Scientist: Which surface of the target does this nanobody cover? The target is the ATP synthase epsilon chain from Prochlorococcus marinus.

Target sequence: MSLTLRVLAPDQSVFDGTAEEVILPSTTGLIGILPGHISLVTALDIGVMRVRTNGAWNSIALMGGFAEVEADDVTVLVNGAELGDSIDATTAEAELEQAKAKVSQMEGQEPSTEKIKAQQTFNRARARVQATK

Starting nanobody: QVQLVESGGGLVQAGASLRLSCAASGSIDFSRAFMFGWYRQAPGKQRELVAAIQNTGGAINYADSVKGRFTISRDRAKNMVYLQMNSLKPEDTAVYYCNFKEYTPTDVDESWGQGTQVTVSS

Predicted starting complex, target first:
């Protein structure tokens, strides 16, 4: 038994194939999808999904979106996605440090568009680093 | 690591019922995502998922071949997982394994029991 998995960003399909198991970064927490899972639609956080194929786990960084599970078909529609293996870990770590510093500089400030953007940049950088591991 | 011990297997006639139990020991962080599963392996075949129950949301999976006949359940207080098997058929004959998975952003930690034999005669 297997799942059909598609991970779709606005301009490309990042993954299209079969999977044994999928772990999704739902806004309610991590959820595991196995063959025979009930139908589900869920919002996804900026985070890492993991995909088991041929006994091995692979990671995909997701920039938020949603997922639908129906009859062993898993469709992940996201604002951006990167295969973990395609991410340069050293560059990702440096970007995370920069984003963390920016968020720290804004600590204690009133809510603003710039503060929100800084937090989102940090969340994206963190997800990209996590996906390389 | 969670340790698992299955029990409740045996030899029964077709149409009978059995209840498998899985005792889980070790530290389980109930604030983290985790899943218990029952898998089975018949001679000469690959191990297959029978049923699974997730901590998050209480979602339950069943293989098509057991839907309506088998029920997975959990006793959180006793750290037990059960598989109630009704209307057993000869094709249900297999070694049944309990499985535990804990999900993290970077890994999946997995534990297996030693298995319990279920044999269903016609």

Colleague: It covers a set of strands and an adjoining loop. The target's strands present Ile23, Leu30, Gly32, Leu34 and Trp57 alongside charged Glu21, Arg50 and Arg52, and the loop runs from Pro35 to Ile38. Numbering is sequential along each chain, with no antibody scheme. All the structures and binding effects we discuss are computed, not measured.

Scientist: What does A33Y+T106F do?

Colleague: Predicted affinity decreases. In the parent sequence, meaning the best design so far, Ala33 in CDR1 rests against target Leu30, and the backbone of Thr106 in CDR3 hydrogen-bonds to target Arg50. The aromatic rings may be too bulky, but the variant cannot be placed reliably on the target, so its contacts are unknown.

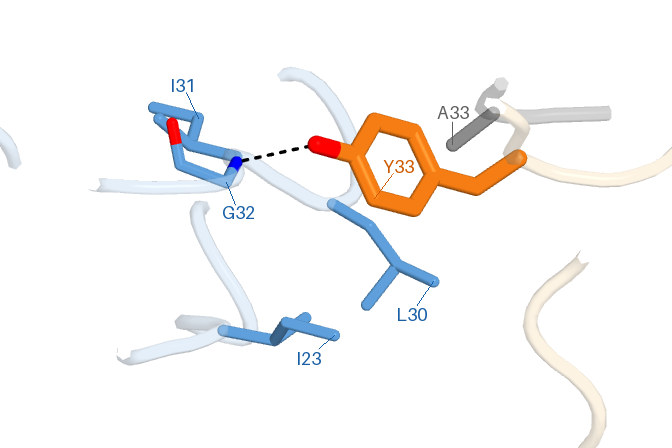
A33Y is shown with the old side chain in gray, the new one in orange, and target Ile23, Leu30, Ile31 and Gly32 in blue. Each close-up shows one of several predicted models, with close polar atoms joined by dashes; a bond that most other predictions lack is treated as absent in the text.

Scientist: And T56V+T106V?

Colleague: This pair lowers predicted affinity. Thr56 in CDR2 only grazes target Thr28, Leu30 and Ile31. Valine keeps threonine's shape but lacks its hydroxyl, so lost polarity at either binder position might matter, though there is no dependable structure to check.

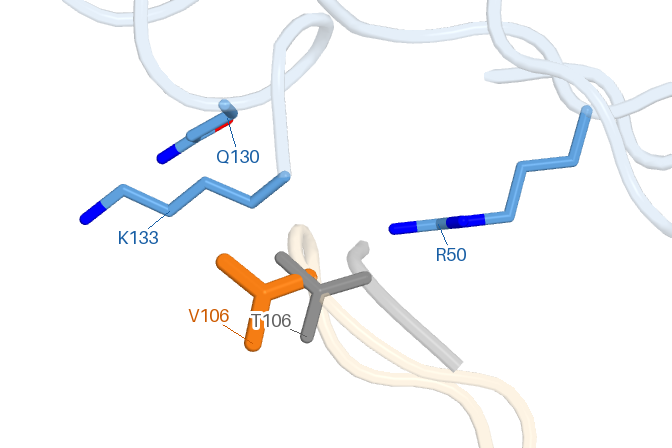
T106V is shown with target Arg50, Gln130 and Lys133.

Scientist: How does A52V+K101R fare?

Colleague: Predicted affinity decreases sharply. Binder Ala52 in CDR2 brushes target Leu34, while Lys101 in CDR3 forms a salt bridge with target Glu21, close to the positive target Arg52. Arginine keeps the charge, but its broader tip may fit poorly, or valine may crowd its neighbours. The new arrangement is too uncertain to tell.

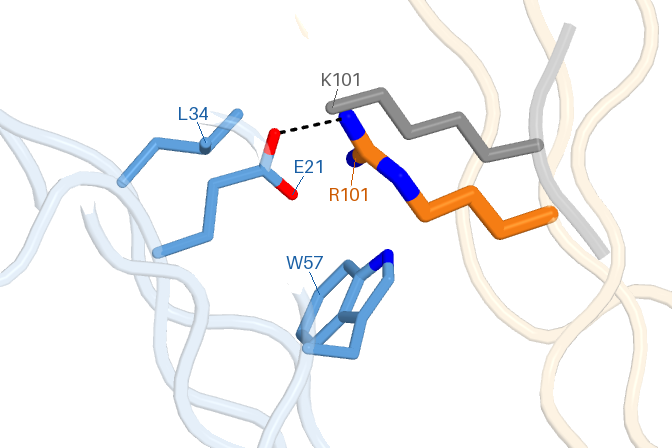
K101R appears with target Glu21, Leu34 and Trp57.

Scientist: What about A33F+A59S?

Colleague: There is a decrease in predicted affinity, and no trustworthy placement. Ala59 in CDR2 has only light contact with target His37. Both variants with a ring at binder position 33 lose ground, suggesting limited room beside target Leu30, although neither isolates that substitution.

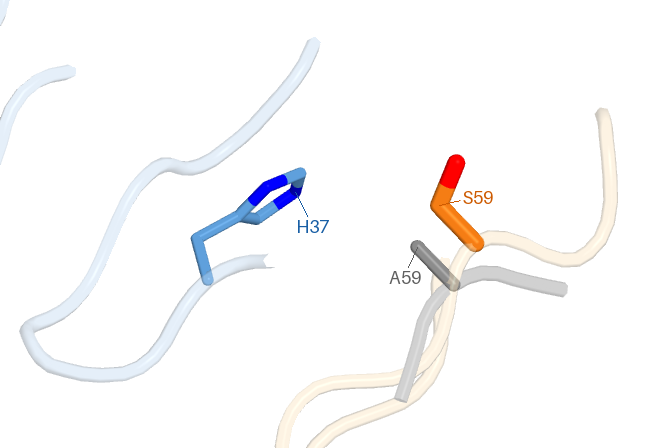
A59S is shown with target His37.

Scientist: What happens with I60P+N61D?

Colleague: Predicted affinity falls steeply. In the parent's CDR2, Ile60 grazes target Ile38, and Asn61 hydrogen-bonds to the backbone of target Leu34 while lying against Gly36 and His37. Proline removes a backbone hydrogen-bond donor and aspartate a side-chain donor. Either could upset pairing with this loop, but the variant's contacts are unresolved.

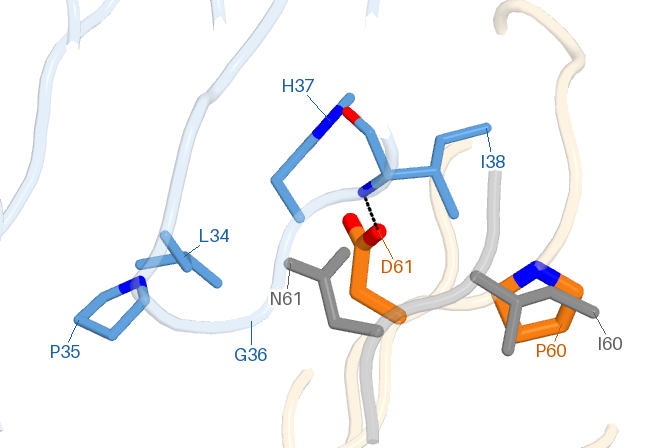
I60P+N61D is shown with target Leu34 through Ile38.

Scientist: And M35L+T56W?

Colleague: The decrease in predicted affinity is large. Met35 in CDR1 lies across target Gly32 and Leu34, a surface that may suit flexible methionine better than branched leucine. Tryptophan also adds considerable bulk at binder position 56. Without a credible complex, both explanations remain open.

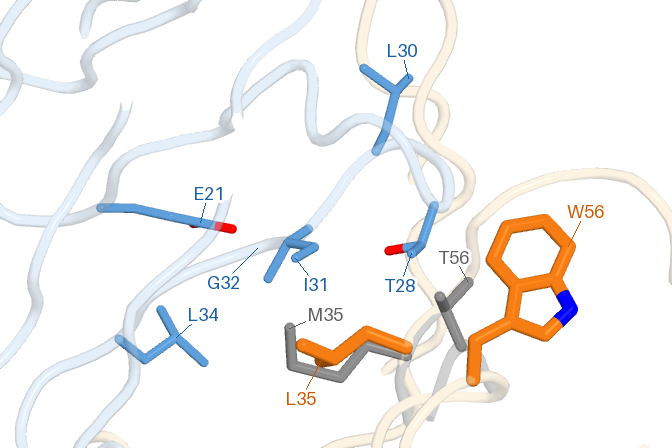
M35L+T56W appears with target Glu21, Thr28, Leu30, Ile31, Gly32 and Leu34.

Scientist: What does T56Q+D107F give?

Colleague: Predicted affinity is essentially unchanged, so the starting design remains the parent sequence. Binder Gln56 keeps only a faint contact with target Thr28, and position 107 in CDR3 skims target Arg50 as either aspartate or phenylalanine. Binder Val108 gains packing against target Ile23. The substituted side chains seem peripheral, which may explain the tolerance.

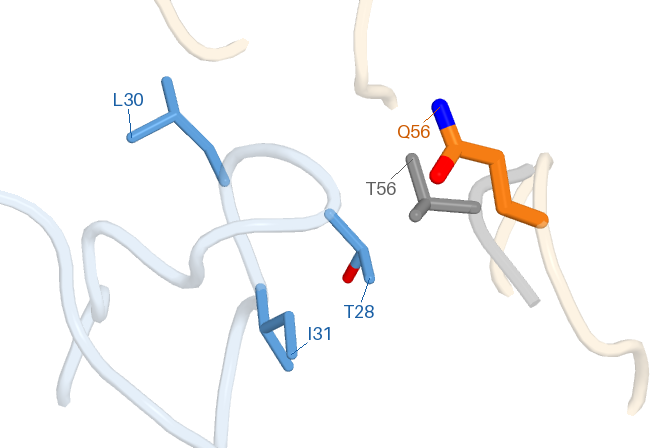
T56Q is shown with target Thr28, Leu30 and Ile31.

Scientist: How about M35Y+V108T?

Colleague: Predicted affinity decreases. Binder Tyr35 retains contact with target Leu34 but loses Gly32. In CDR3, Thr108 meets target Trp57 as valine does and adds a hydrogen bond to target Arg50, whose bond to the binder backbone shifts from Thr106 to Asp107. The added polar contact apparently fails to offset poorer nonpolar packing.

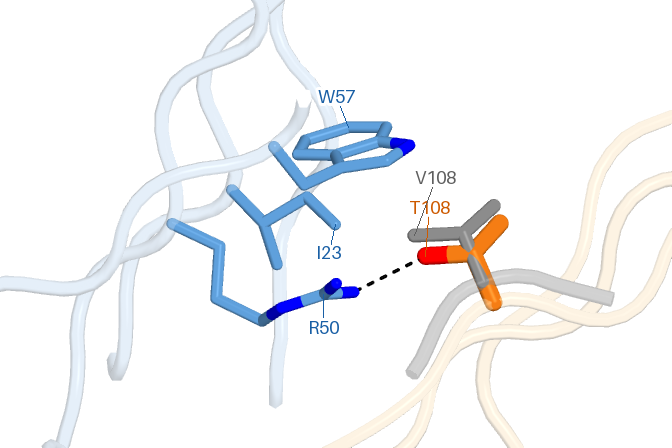
V108T appears with target Ile23, Arg50 and Trp57.

Scientist: And R32G+I60L?

Colleague: Predicted affinity increases greatly, and this becomes the parent sequence. Position 32 in CDR1 has no stable target contact before or after, and binder Leu60, like isoleucine, only brushes target Ile38. In CDR3, Pro105 gains packing against target Gln130, while Thr106 loses its backbone bond to target Arg50. These contacts do not explain so large a gain, though altered loop shape might.

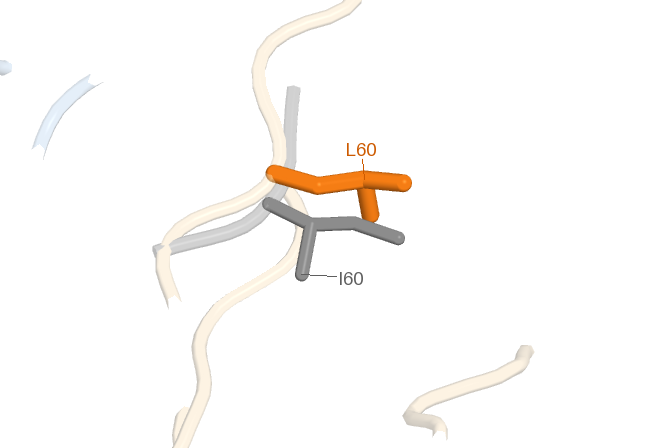
I60L is shown with no target residue near enough to draw.

Scientist: What does T56P+V108M do to that parent?

Colleague: It brings a steep decrease in predicted affinity. Binder Pro56 gives up threonine's light contacts, while Met108 reaches target Ile23 as well as Trp57. Elsewhere, binder Pro105 loses its packing with target Gln130, and binder Thr106 with target Lys133. The longer methionine may displace CDR3, or proline may distort CDR2.

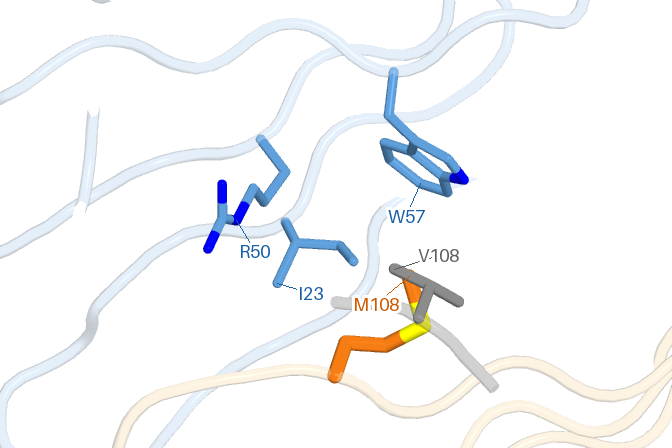
V108M is shown with target Ile23, Arg50 and Trp57.

Scientist: What about A59G+Y103H?

Colleague: Predicted affinity drops markedly. Tyr103 in CDR3 hydrogen-bonds to target Glu21 and covers Ile23, Leu30 and Gly32. The shorter histidine loses that bond and the Gly32 contact, a plausible cause. Binder Ala59 sits against target His37 in this parent, whereas glycine hardly reaches it. Binder Thr56 gains a hydrogen bond to the backbone of target Leu30.

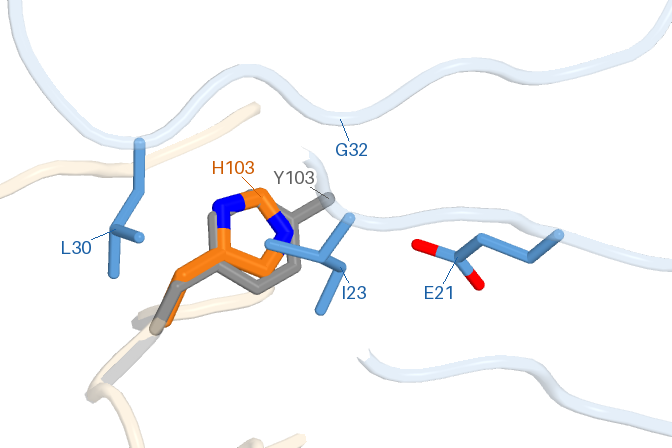
Y103H appears with target Glu21, Ile23, Leu30 and Gly32.

Scientist: How does P105R+T106M compare?

Colleague: Predicted affinity is far lower. Binder Pro105 and Thr106 both nestle against target Gln130, and the threonine also meets target Lys133. Their replacements make only glancing contacts, arginine with target Leu30, Arg50 and Gln130, and methionine with Arg50. Compact residues probably fit better, and added positive charge may be unwelcome near these basic target residues.

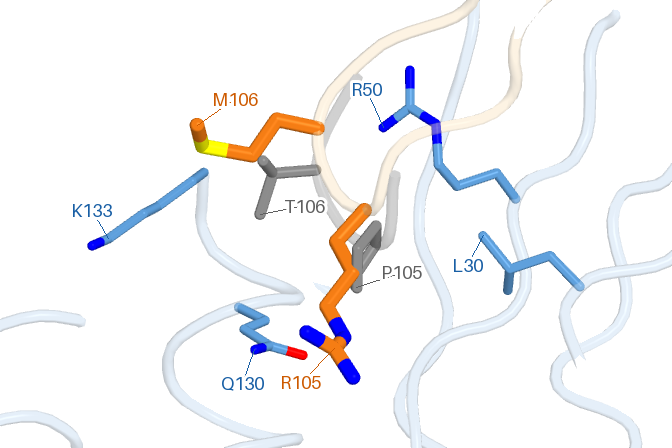
P105R+T106M is shown with target Leu30, Arg50, Gln130 and Lys133.

Scientist: And G57K+N61F?

Colleague: A large decrease in predicted affinity follows, with no reliable binding geometry. Gly57 in CDR2 has no persistent target contact, while binder Asn61 in this parent hydrogen-bonds to the backbone of target Leu34 and Pro35. Phenylalanine's side chain cannot do that and may crowd the loop. Replacing glycine could also strain CDR2.

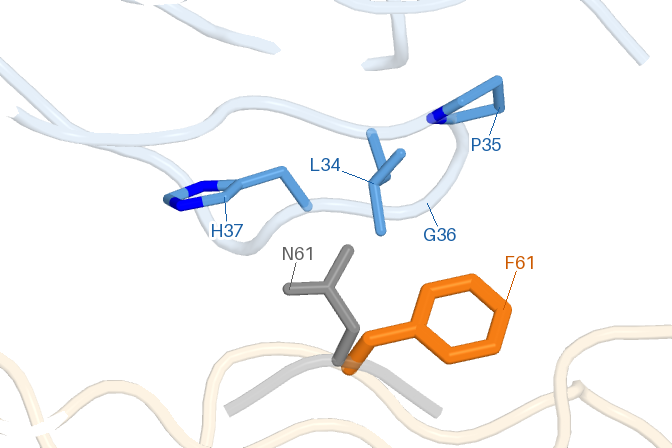
N61F appears with target Leu34, Pro35, Gly36 and His37.

Scientist: What happens with F30E+A59G?

Colleague: Predicted affinity increases, and both substitutions join the parent sequence. Position 30 in CDR1 makes no lasting target contact as either residue. Binder Gly59 again loosens contact with target His37, and binder Thr56 again bonds to the backbone of target Leu30. This points toward Y103H as the earlier liability, although F30E could be masking a cost of glycine.

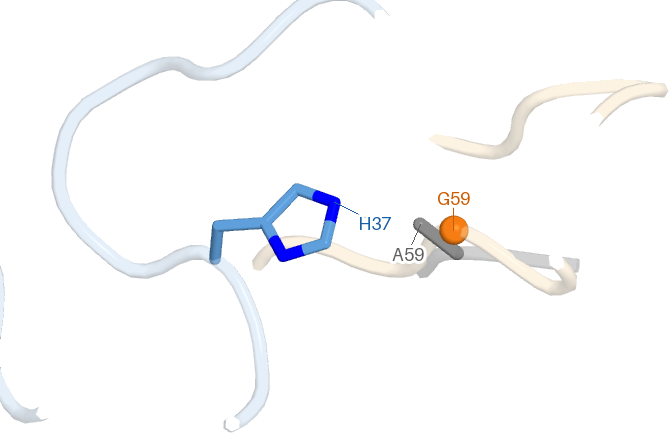
A59G is shown with target His37.

Scientist: And N61S+D107T?

Colleague: This variant raises predicted affinity and is carried forward. Binder Ser61 loses asparagine's hydrogen bonds and only skims target Leu34 through His37, while binder Thr107, like aspartate, grazes target Arg50. Gln54 in CDR2 gains packing against target Ile31, and binder Thr56 loses its bond to target Leu30. The contacts do not readily explain the gain, but asparagine's bonds appear dispensable.

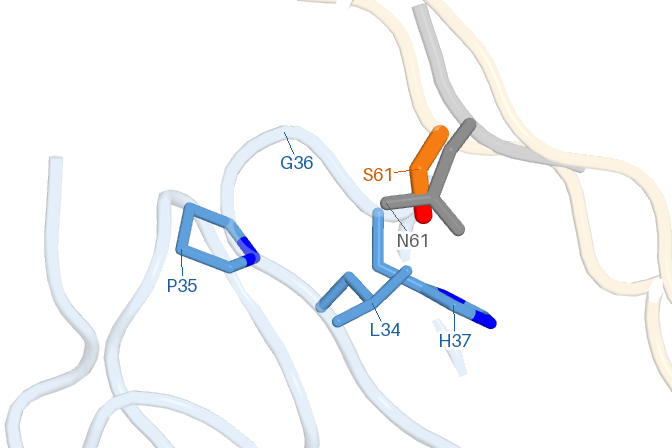
N61S appears with target Leu34, Pro35, Gly36 and His37.

Scientist: Which design is best overall?

Colleague: The one carrying F30E+R32G+A59G+I60L+N61S+D107T. Its predicted affinity is far above that of the start, and its interface is modelled with confidence.

Final nanobody: QVQLVESGGGLVQAGASLRLSCAASGSIDESGAFMFGWYRQAPGKQRELVAAIQNTGGGLSYADSVKGRFTISRDRAKNMVYLQMNSLKPEDTAVYYCNFKEYTPTTVDESWGQGTQVTVSS

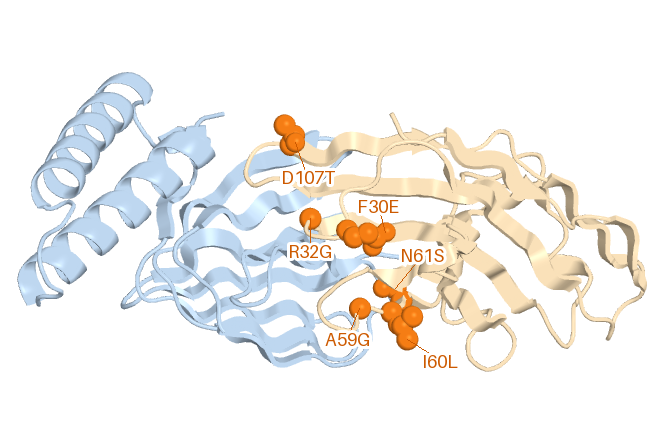
The whole final complex shows the target in pale blue and the binder in pale orange, with side chains that differ from the start as orange spheres.

Scientist: So what does this target want from a binder?

Colleague: The predictions favor a close nonpolar fit over the strands, with small binder Ala33 on target Leu30, flexible Met35 on target Gly32 and Leu34, framework Leu49 on target Leu34, and compact Val108 on target Trp57. Target Glu21 takes a salt bridge from binder Lys101 and a hydrogen bond from Tyr103, whose ring also covers the nonpolar patch.

Backbone recognition supports that core. Binder Gln54 bonds to the backbone of target Leu30 and Gly32, while binder Leu60 and Tyr62 pair backbone to backbone with target Ile38 and Gly36, respectively. Compact binder Pro105 and Thr106 meet the target's C-terminal end.

Because substitutions come in pairs, single-position lessons are inferences. In the binder, the predictions argue against rings at 33, proline at 56 or 60, aspartate or phenylalanine at 61, long side chains at 105 and 106, and the replacements tried for Met35, Lys101, Tyr103 and Val108. They favor keeping that core and varying its surroundings, with a small polar residue at 61.